A phenylalanine stands where a serine-rich loop turns into a helix, at one end of this site on a response regulator receiver domain-containing protein from Algoriphagus. The binder is an antibody Fv, numbered sequentially along each chain. All structures and binding effects here are predicted by computation, and none is measured in a laboratory.

Target: MNEKLTIFYADDDLDDLEFFKLIIKQIGGNYEVVTHADGLELLEAINNPPPTPYLVFLDINMPKMNGLEVLKKLRESDKFKNLPVIMLSTTKDGPFVKQSLALGANYYVPKSSRFDELKQSIQHSLQMNWETFIPDHSNFTYSSN

Starting design: VH: QVQLKQSDAELVKPGASVKISCKASGYTFDRFIMHWVKQKPEQGLDWIGYIFRNDIGLKYNEKFKDKVTLTADKSSSTASMHLNSLTSEDSAVYFCKRRENSRLYWGQGTTLTVSS VL: DILMTQSHKFMSTSVGDRVSITCKASQDVHHRIAWYQQKPGRSPKVLIYSISRRATGVPDRFTGSGSGTDFTLTISNVQSEDLTDYFCQQSPEGVRTFGVGTKLELK

A model of the two together, with the target as the first chain:
């Protein structure tokens, strides 16, 4: 049987964690989801496999360790410096988007207030080839156009 | 502003069924999960479960699984809780609640009285 | 299920005093603790979430603390409107559970 690909997601909003799991289930495919309510718990789990991370989604505003701090630590690790990291956040502030790009995030996905749009943005993120995608200011942020 | 308006208090006989509704109005995300909570007089709060849509995003606390059925109607922005085979133990105030933009909203509560 | 124990159902205090309400979880709940205030006939209102973070609009006199299984809501400079019920809640991915509440009364 095919082994599942593990997606990690950290967000302090428990309803957003539930929605993410619902969306991955709706999309289907060979995925499992590991969720954490803060960045420190995510880092602990990633550093203690199994499961081994395939892709990471991060909210920015979290207690203890925010998403930008988690991103920085992942990029400082020899083991995870190439792990795809997608910021999934309600903020559209240019400084946070800019800082995410500078710290080495692969993509920035604004959280839509609409379920179908959120699902589409996550599905798009799962279909990207992160090994070949080179982010810049013009392509870094998801748009539904 | 976001409001959750619940249906009026109910007085019902043992063995009956009842529907308690919760209508959301104001600015809303269409991806909100509606939670339900039971509160008996002089007792704590019991989480009943949540619903997003009838066919997805539905979860029950095991102790309520045979008592409660949750439904949702997206077109009317209304979530409903159906309680069956009522007994005096079901007499309580029932609340719906929802999170929106990191704020937590509660309905005003619906008092259910089960009396012979 | 994780049992949340509030050992005092009633606590007496005076306006202007400092009072601490305690809550104990049956197992480690990490930072997933919230505190609610509920006035008679009203729905609960969140005061504190993630152990110590005040919700929007909550006065500075409300503070939360604790770790592991032991958590505390502290009210400094108690006001007359604070003389009501307080509940702790744990919010994991599983069944959410509440303490039975602590009623704060005038001494």
């Amino acid at each position: 049987m095919n082994e599942k690909l593990t997606i990690f997601y950290a967000d302090d909003d428990l309803d957003d964690l539930e929605f993410f799991k619902l969306i991955i289930k709706q999309i289907g495919g060979n995925y499992e989801v590991v969720t954490h309510a803060d960045g420190l718990e995510l880092l602990e789990a990633i550093n203690n496999p199994p499961p081994t991370p395939y892709l990471v989604f991060l909210d920015i505003n979290m207690p203890k360790m925010n998403g930008l701090e988690v991103l920085k630590k992942l990029r400082e690790s020899d083991k995870f410096k190439n792990l795809p990291v997608i910021m999934l956040s309600t903020t559209k502030d240019g400084p946070f988007v800019k800082q995410s790009l500078a710290l080495g995030a692969n993509y920035y996905v604004p959280k839509s207030s609409r379920f179908d749009e959120l699902k589409q943005s996550i599905q798009h993120s799962l279909q990207m080839n992160w090994e070949t995608f080179i982010p810049d200011h013009s392509n870094f942020t998801y748009s539904s156009n | 502003q976001v409001q959750l308006k619940q249906s009026d208090a109910e007085l019902v006989k043992p063995g009956a069924s009842v529907k308690i509704s919760c209508k959301a109005s104001g600015y809303t995300f269409d991806r909100f999960i509606m939670h339900w909570v039971k509160q008996k007089p002089e007792q704590g709060l019991d989480w009943i479960g949540y619903i997003f849509r009838n066919d997805i995003g539905l979860k029950y606390n095991e102790k309520f699984k045979d008592k409660v059925t949750l439904t949702a109607d997206k077109s009317s922005s209304t979530a409903s809780m159906h309680l069956n085979s009522l007994t005096s133990e079901d007499s309580a105030v029932y609340f719906c609640k929802r999170r929106e933009n990191s704020r937590l909203y509660w309905g005003q509560g619906t008092t259910l009285t089960v009396s012979s | 299920d994780i049992l949340m124990t509030q050992s005092h159902k009633f606590m007496s205090t005076s306006v202007g005093d400092r009072v601490s309400i305690t809550c104990k979880a049956s197992q480690d709940v990490h930072h997933r603790i919230a505190w609610y205030q509920q006035k008679p006939g009203r729905s609960p209102k969140v005061l504190i979430y993630s152990i110590s973070r005040r919700a929007t609009g909550v006065p500075d006199r409300f503070t939360g603390s604790g770790s592991g299984t032991d958590f505390t809501l502290t009210i400094s400079n108690v006001q007359s409107e604070d003389l009501t019920d307080y509940f702790c809640q744990q919010s994991p991915e599983g069944v959410r559970t509440f303490g039975v509440g602590t009623k704060l009364e005038l001494k």

That phenylalanine is target Phe115. The heavy chain covers it, the preceding loop and the helix bearing target Asp15, Asp16, Glu18 and Phe19. The light chain faces target Lys21, Thr35, Asp38, Glu41 and Pro63. Each variant is compared with the parent, the best design so far.

Relative to the parent, lysine in place of heavy-chain Asn101 with tyrosine in place of light-chain His31 seems, in the model, to leave complex formation about unaffected. His31 packs against target Ala37 and Asp38 and hydrogen-bonds to the latter. Tyrosine gives up that bond and rests on target Asp38 and Lys64, perhaps an even trade. Lys101 only grazes target Asp13. The parent stays.

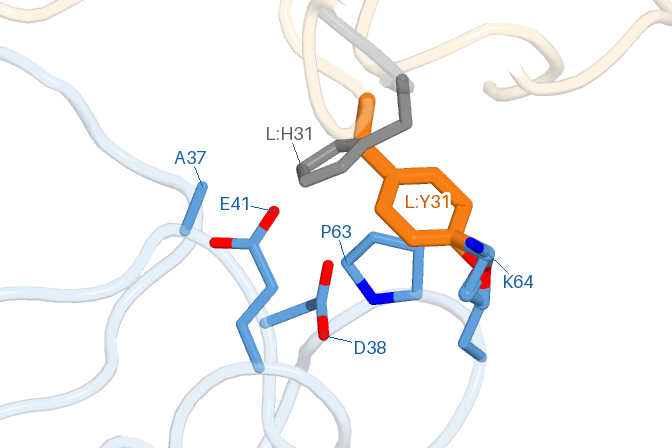
Tyrosine in place of light-chain His31 near target Asp38 and Lys64, with the old side chain gray, the new one orange and target residues blue. Only one of the repeated predictions is pictured each time, with dashes for its possible hydrogen bonds; the text counts only contacts that most of the models share.

Predicted binding after glutamine in place of heavy-chain Tyr27 and serine in place of light-chain Glu93: greatly reduced. The variant has no reliable placement on the target. Tyr27 has no stable contact to lose, whereas Glu93 forms a salt bridge with target Lys21 and a hydrogen bond with target Thr35. Short, neutral serine cannot supply that charge, making it the likelier cause. Neither mutation is kept.

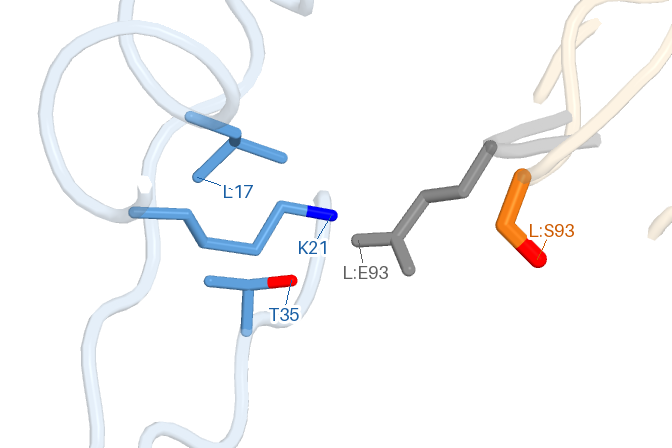
Serine in place of light-chain Glu93, with target Leu17, Lys21 and Thr35.

With leucine in place of heavy-chain Asp30, lysine in place of heavy-chain Asn101 and tyrosine in place of light-chain His31, predicted affinity will probably fall sharply. No dependable complex emerges. The latter two mutations are neutral together, so the loss points to leucine. Asp30 pairs with the charge of target Arg114 and hydrogen-bonds to the backbone of target Ser113 and Phe115. A hydrocarbon side chain presumably suits this polar spot poorly, and the parent stands.

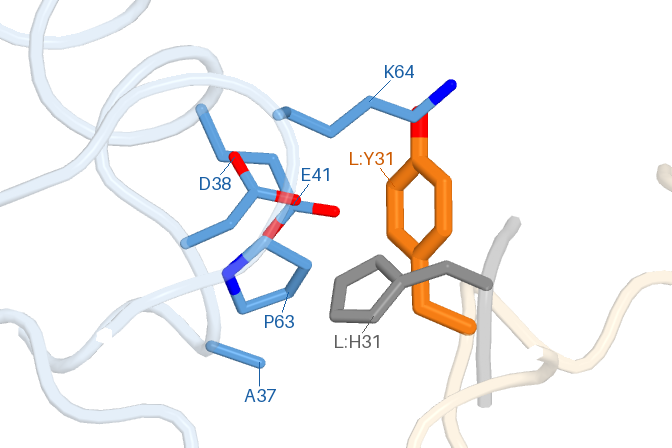
Tyrosine in place of light-chain His31, with target Ala37, Asp38 and Lys64.

Isoleucine in place of heavy-chain Phe52 with histidine in place of heavy-chain Ser102 is predicted to disfavor complex formation. Phe52 lies against target Phe19 and Phe115, but the smaller isoleucine reaches only Phe19, and heavy-chain Ile56 loses target Gln26. His102 gains packing and a hydrogen bond at target Asp12, apparently too little to offset the missing aromatic contact. Both mutations are dropped.

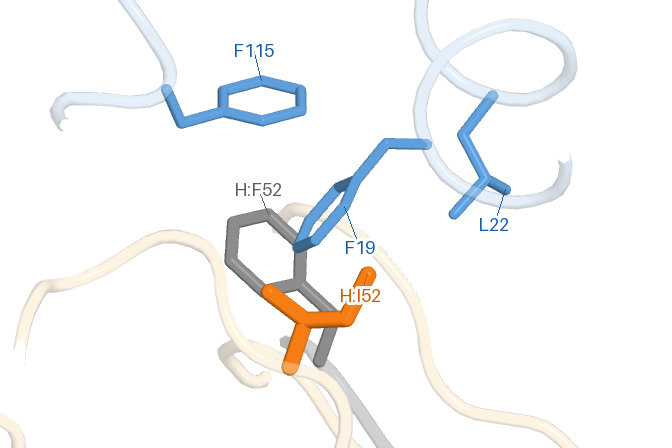
Isoleucine in place of heavy-chain Phe52, with target Phe19, Leu22 and Phe115.

Modelled binding after leucine in place of heavy-chain Asp30, proline in place of heavy-chain Arg53 and alanine in place of light-chain Ser91: much weaker. The model cannot settle on an arrangement. Leucine again removes the carboxylate beside target Arg114, and proline replaces a long side chain resting on target Phe115 while constraining the loop backbone. Ser91 merely brushes target Leu14. The heavy-chain mutations look more suspect, and the parent is retained.

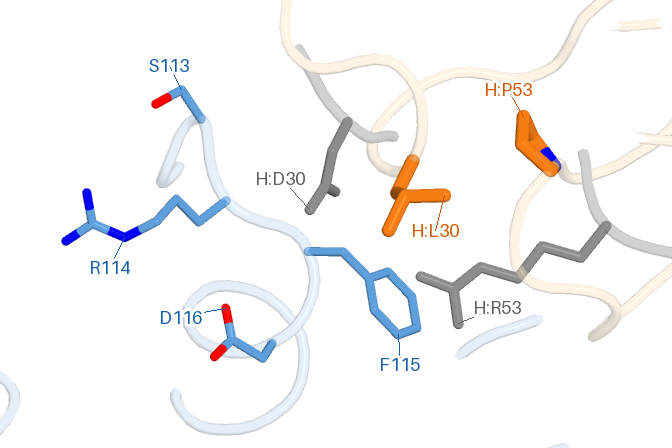
Leucine and proline in place of heavy-chain Asp30 and Arg53, with target Ser113, Arg114 and Phe115.

Given isoleucine in place of heavy-chain Phe52 and threonine in place of light-chain Glu93, affinity is expected to drop steeply. The binding geometry is uncertain, but the mutations remove both the ring against target Phe19 and Phe115 and the acid paired with target Lys21. Weakening two separate anchors could explain the result, and neither mutation carries forward.

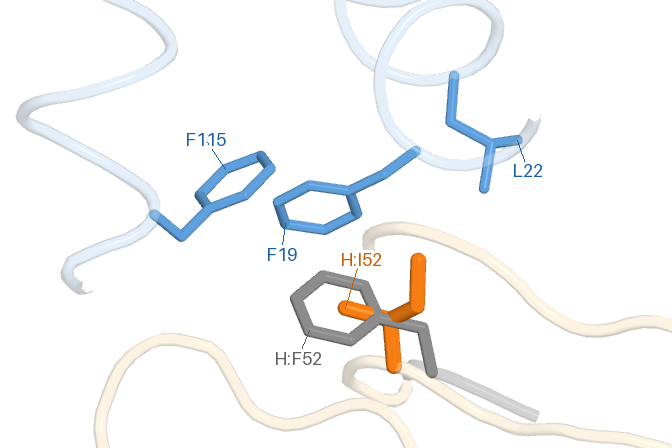
Isoleucine in place of heavy-chain Phe52, beside target Phe19 and Phe115.

Isoleucine in place of heavy-chain Phe52, lysine in place of heavy-chain Arg99 and methionine in place of light-chain Gly94 together seem to disfavor the modelled complex strongly. No trustworthy structure results. Arg99 forms a salt bridge with target Asp13, and lysine keeps the charge without the broad guanidinium group. Gly94 has no lasting contact, though methionine adds bulk there. With the Phe52 ring also gone, the cause is unresolved. The parent stays.

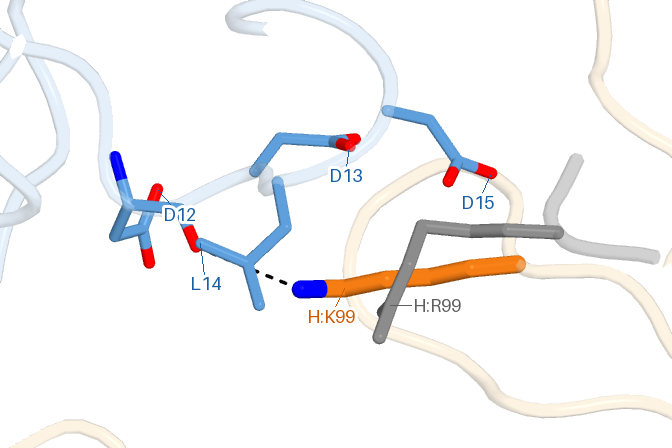
Lysine in place of heavy-chain Arg99, with target Asp12, Asp13 and Asp15.

Predicted binding after leucine in place of heavy-chain Asp30, arginine in place of light-chain His30 and methionine in place of light-chain Gly94: reduced. His30 hydrogen-bonds to target Glu41, an acid that could also suit arginine, but the variant's placement is too doubtful to tell. Losing the Asp30 carboxylate may be explanation enough, and the variant is set aside.

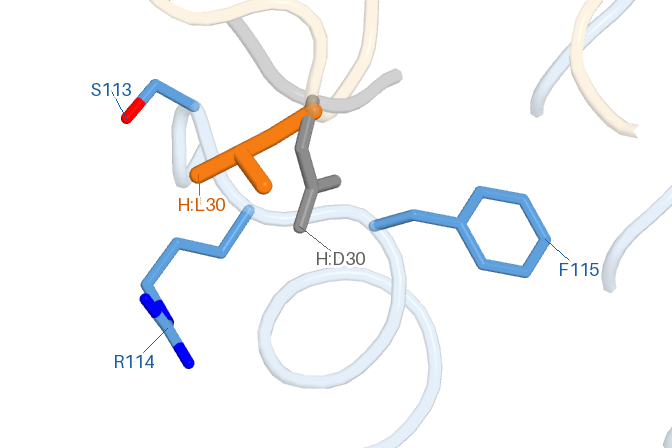
Leucine in place of heavy-chain Asp30, with target Ser113, Arg114 and Phe115.

With tyrosine in place of heavy-chain Asp30, lysine in place of heavy-chain Arg53 and glycine in place of light-chain Ser91, computed affinity will probably decrease greatly. Again the complex is poorly defined. A bulky ring may fit badly where aspartate meets the target backbone, although altered packing on target Phe115 or a looser light-chain loop could contribute. The parent is unchanged.

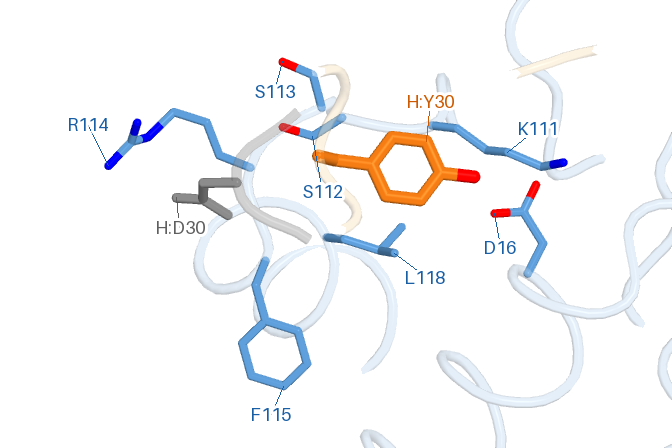
Tyrosine in place of heavy-chain Asp30 near target Ser113, Arg114 and Phe115, with the variant superimposed on the parent's pose.

Asparagine in place of heavy-chain Tyr27, alanine in place of light-chain Arg53 and lysine in place of light-chain Arg96 are together predicted to favor complex formation strongly. Positions 27 and 96 make no persistent target contact before or after, and alanine rests on target Pro63 as arginine does. The gains lie elsewhere: heavy-chain Ile33 packs against target Glu18, heavy-chain Arg99 against target Asp15, and heavy-chain Ser102 forms a backbone hydrogen bond with target Asp13. The Fv may seat better, but the contacts do not reveal which mutation is responsible. This variant becomes the parent.

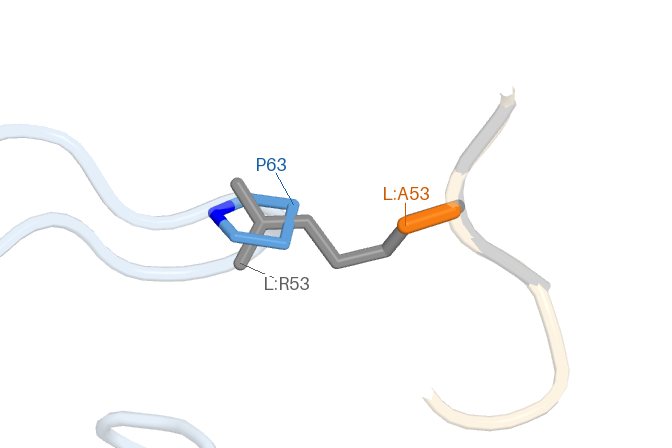
Alanine in place of light-chain Arg53 beside target Pro63, with the earlier binder superimposed on the variant's pose.

Modelled binding after tyrosine in place of heavy-chain Arg31, threonine in place of heavy-chain Ile33 and phenylalanine in place of heavy-chain Ser102: greatly reduced. No convincing pose appears. Arg31 forms a salt bridge with target Asp16, hydrogen-bonds to the target backbone, and packs against target Phe19, Phe115 and Leu118. Tyrosine is unlikely to combine these roles. Threonine also offers less hydrophobic surface to target Phe19, and phenylalanine brings bulk beside target Asp13. None is kept.

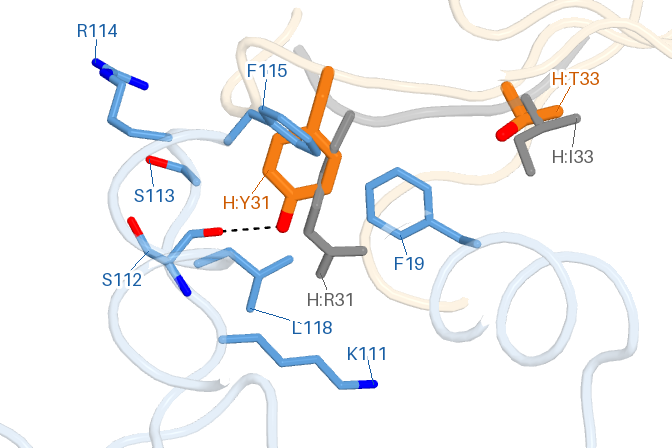
Tyrosine and threonine in place of heavy-chain Arg31 and Ile33, with target Phe19, Ser112, Phe115 and Leu118.

With glutamate in place of heavy-chain Asp30, asparagine in place of heavy-chain Lys59 and asparagine in place of light-chain Ser50, affinity is expected to fall sharply. Glu30 forms a salt bridge with target Arg114 but loses the hydrogen bonds to the target backbone, suggesting that aspartate's short reach matters beyond its charge. Asn50 forfeits serine's hydrogen bonds to target Asp38 and Lys64, and Asn59 loses a faint contact with target Glu18. The cost may be shared, and the parent stands.

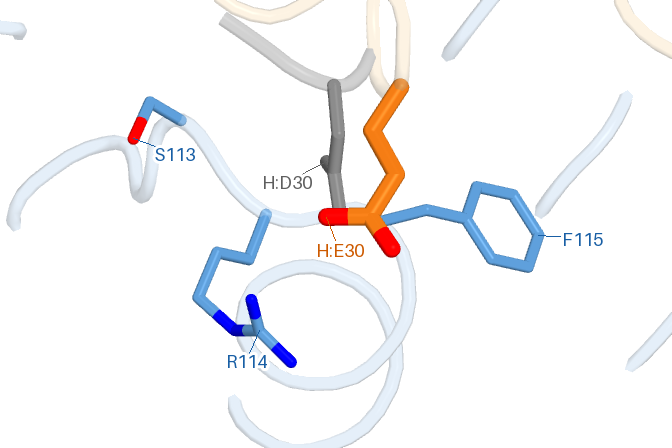
Glutamate in place of heavy-chain Asp30, with target Ser113, Arg114 and Phe115.

Arginine in place of light-chain His30 with aspartate in place of light-chain Ser52 seems to favor complex formation in the model. In this parent, the old residues only skim target Glu41 and Lys64. Arg30 packs against Glu41, forms a salt bridge with it and hydrogen-bonds to its backbone, while Asp52 forms a salt bridge with Lys64. Complementary charges plausibly explain the gain, and the earlier loss with Arg30 may reflect its companion mutations. Both enter the new parent.

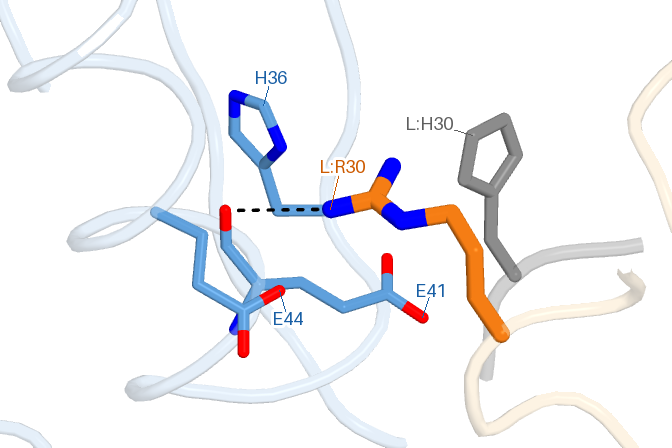
Arginine in place of light-chain His30, with target His36, Glu41 and Glu44.

Predicted binding after lysine in place of heavy-chain Asn101 and tyrosine in place of light-chain His31, on this parent: much weaker. His31 now hydrogen-bonds to target Asp38 and packs against target Asp38, Leu40, Glu41 and Lys64. Tyrosine loses the bond and Leu40, while Lys101 remains marginal. Light-chain Arg32 lets go of target Thr35 and Ala37, and heavy-chain Arg99 of target Asp15. This pair is neutral on the starting design, so the closer fit may leave less room for it. It is dropped.

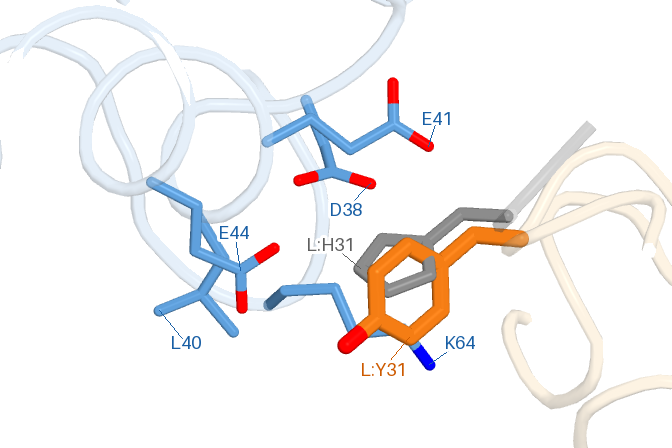
Tyrosine in place of light-chain His31, with target Asp38, Leu40, Glu41 and Lys64.

Given tyrosine in place of light-chain His31 and methionine in place of light-chain Gly94, computed affinity will probably decrease greatly. Tyr31 keeps the hydrogen bond to target Asp38 here, yet loses target Leu40 and Glu41. Met94 gains packing on target Glu18, but light-chain Arg32 again loses target Thr35 and heavy-chain Arg99 loses target Asp15. The recurring losses suggest that the larger ring disturbs the fit, though tyrosine is never tested alone. The parent stays.

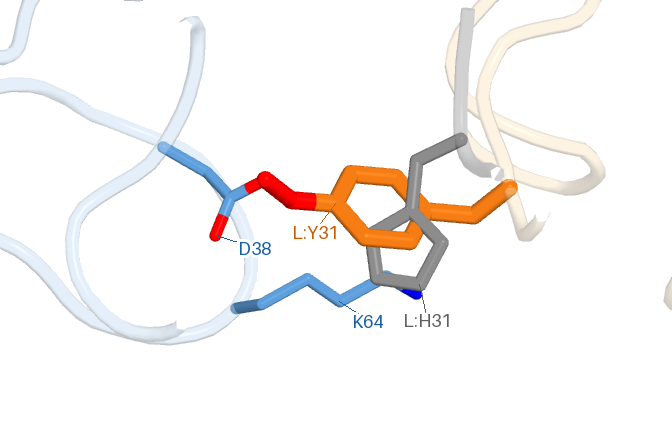
Tyrosine in place of light-chain His31 near target Asp38 and Lys64, with the parent superimposed on the variant's pose.

The best design overall carries heavy-chain Asn27 and light-chain Arg30, Asp52, Ala53 and Lys96. It is predicted to bind far better than the starting design, with a confidently modelled interface.

Final design: VH: QVQLKQSDAELVKPGASVKISCKASGNTFDRFIMHWVKQKPEQGLDWIGYIFRNDIGLKYNEKFKDKVTLTADKSSSTASMHLNSLTSEDSAVYFCKRRENSRLYWGQGTTLTVSS VL: DILMTQSHKFMSTSVGDRVSITCKASQDVRHRIAWYQQKPGRSPKVLIYSIDARATGVPDRFTGSGSGTDFTLTISNVQSEDLTDYFCQQSPEGVKTFGVGTKLELK

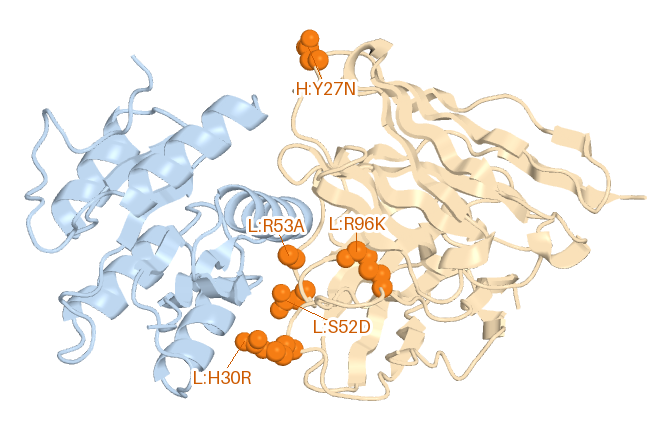
The whole final complex, with the target pale blue, the binder pale orange and side chains differing from the start as orange spheres.

The predictions favor a short acid at heavy-chain 30 against the loop leading into target Phe115, and a long, basic arginine at heavy-chain 31 spanning target Asp16 and its hydrophobic neighbors. They favor isoleucine at heavy-chain 33 on target Phe19, an aromatic ring at heavy-chain 52 across target Phe19 and Phe115, and arginine at heavy-chain 99 beside target Asp13 and Asp15.

On the light chain they favor matched charges: Arg30 and Arg32 for target Glu41, Asp52 for target Lys64, and Glu93 for target Lys21. Compact, polar His31 and Ser50 suit the patch around target Asp38 and Lys64, and alanine suffices against target Pro63. Since the mutations come in groups, most of these preferences are inferred. The predictions argue against a hydrophobic, aromatic or longer residue at heavy-chain 30, losing the ring at heavy-chain 52, neutralizing light-chain 93, and tyrosine at light-chain 31 once its surroundings fit closely.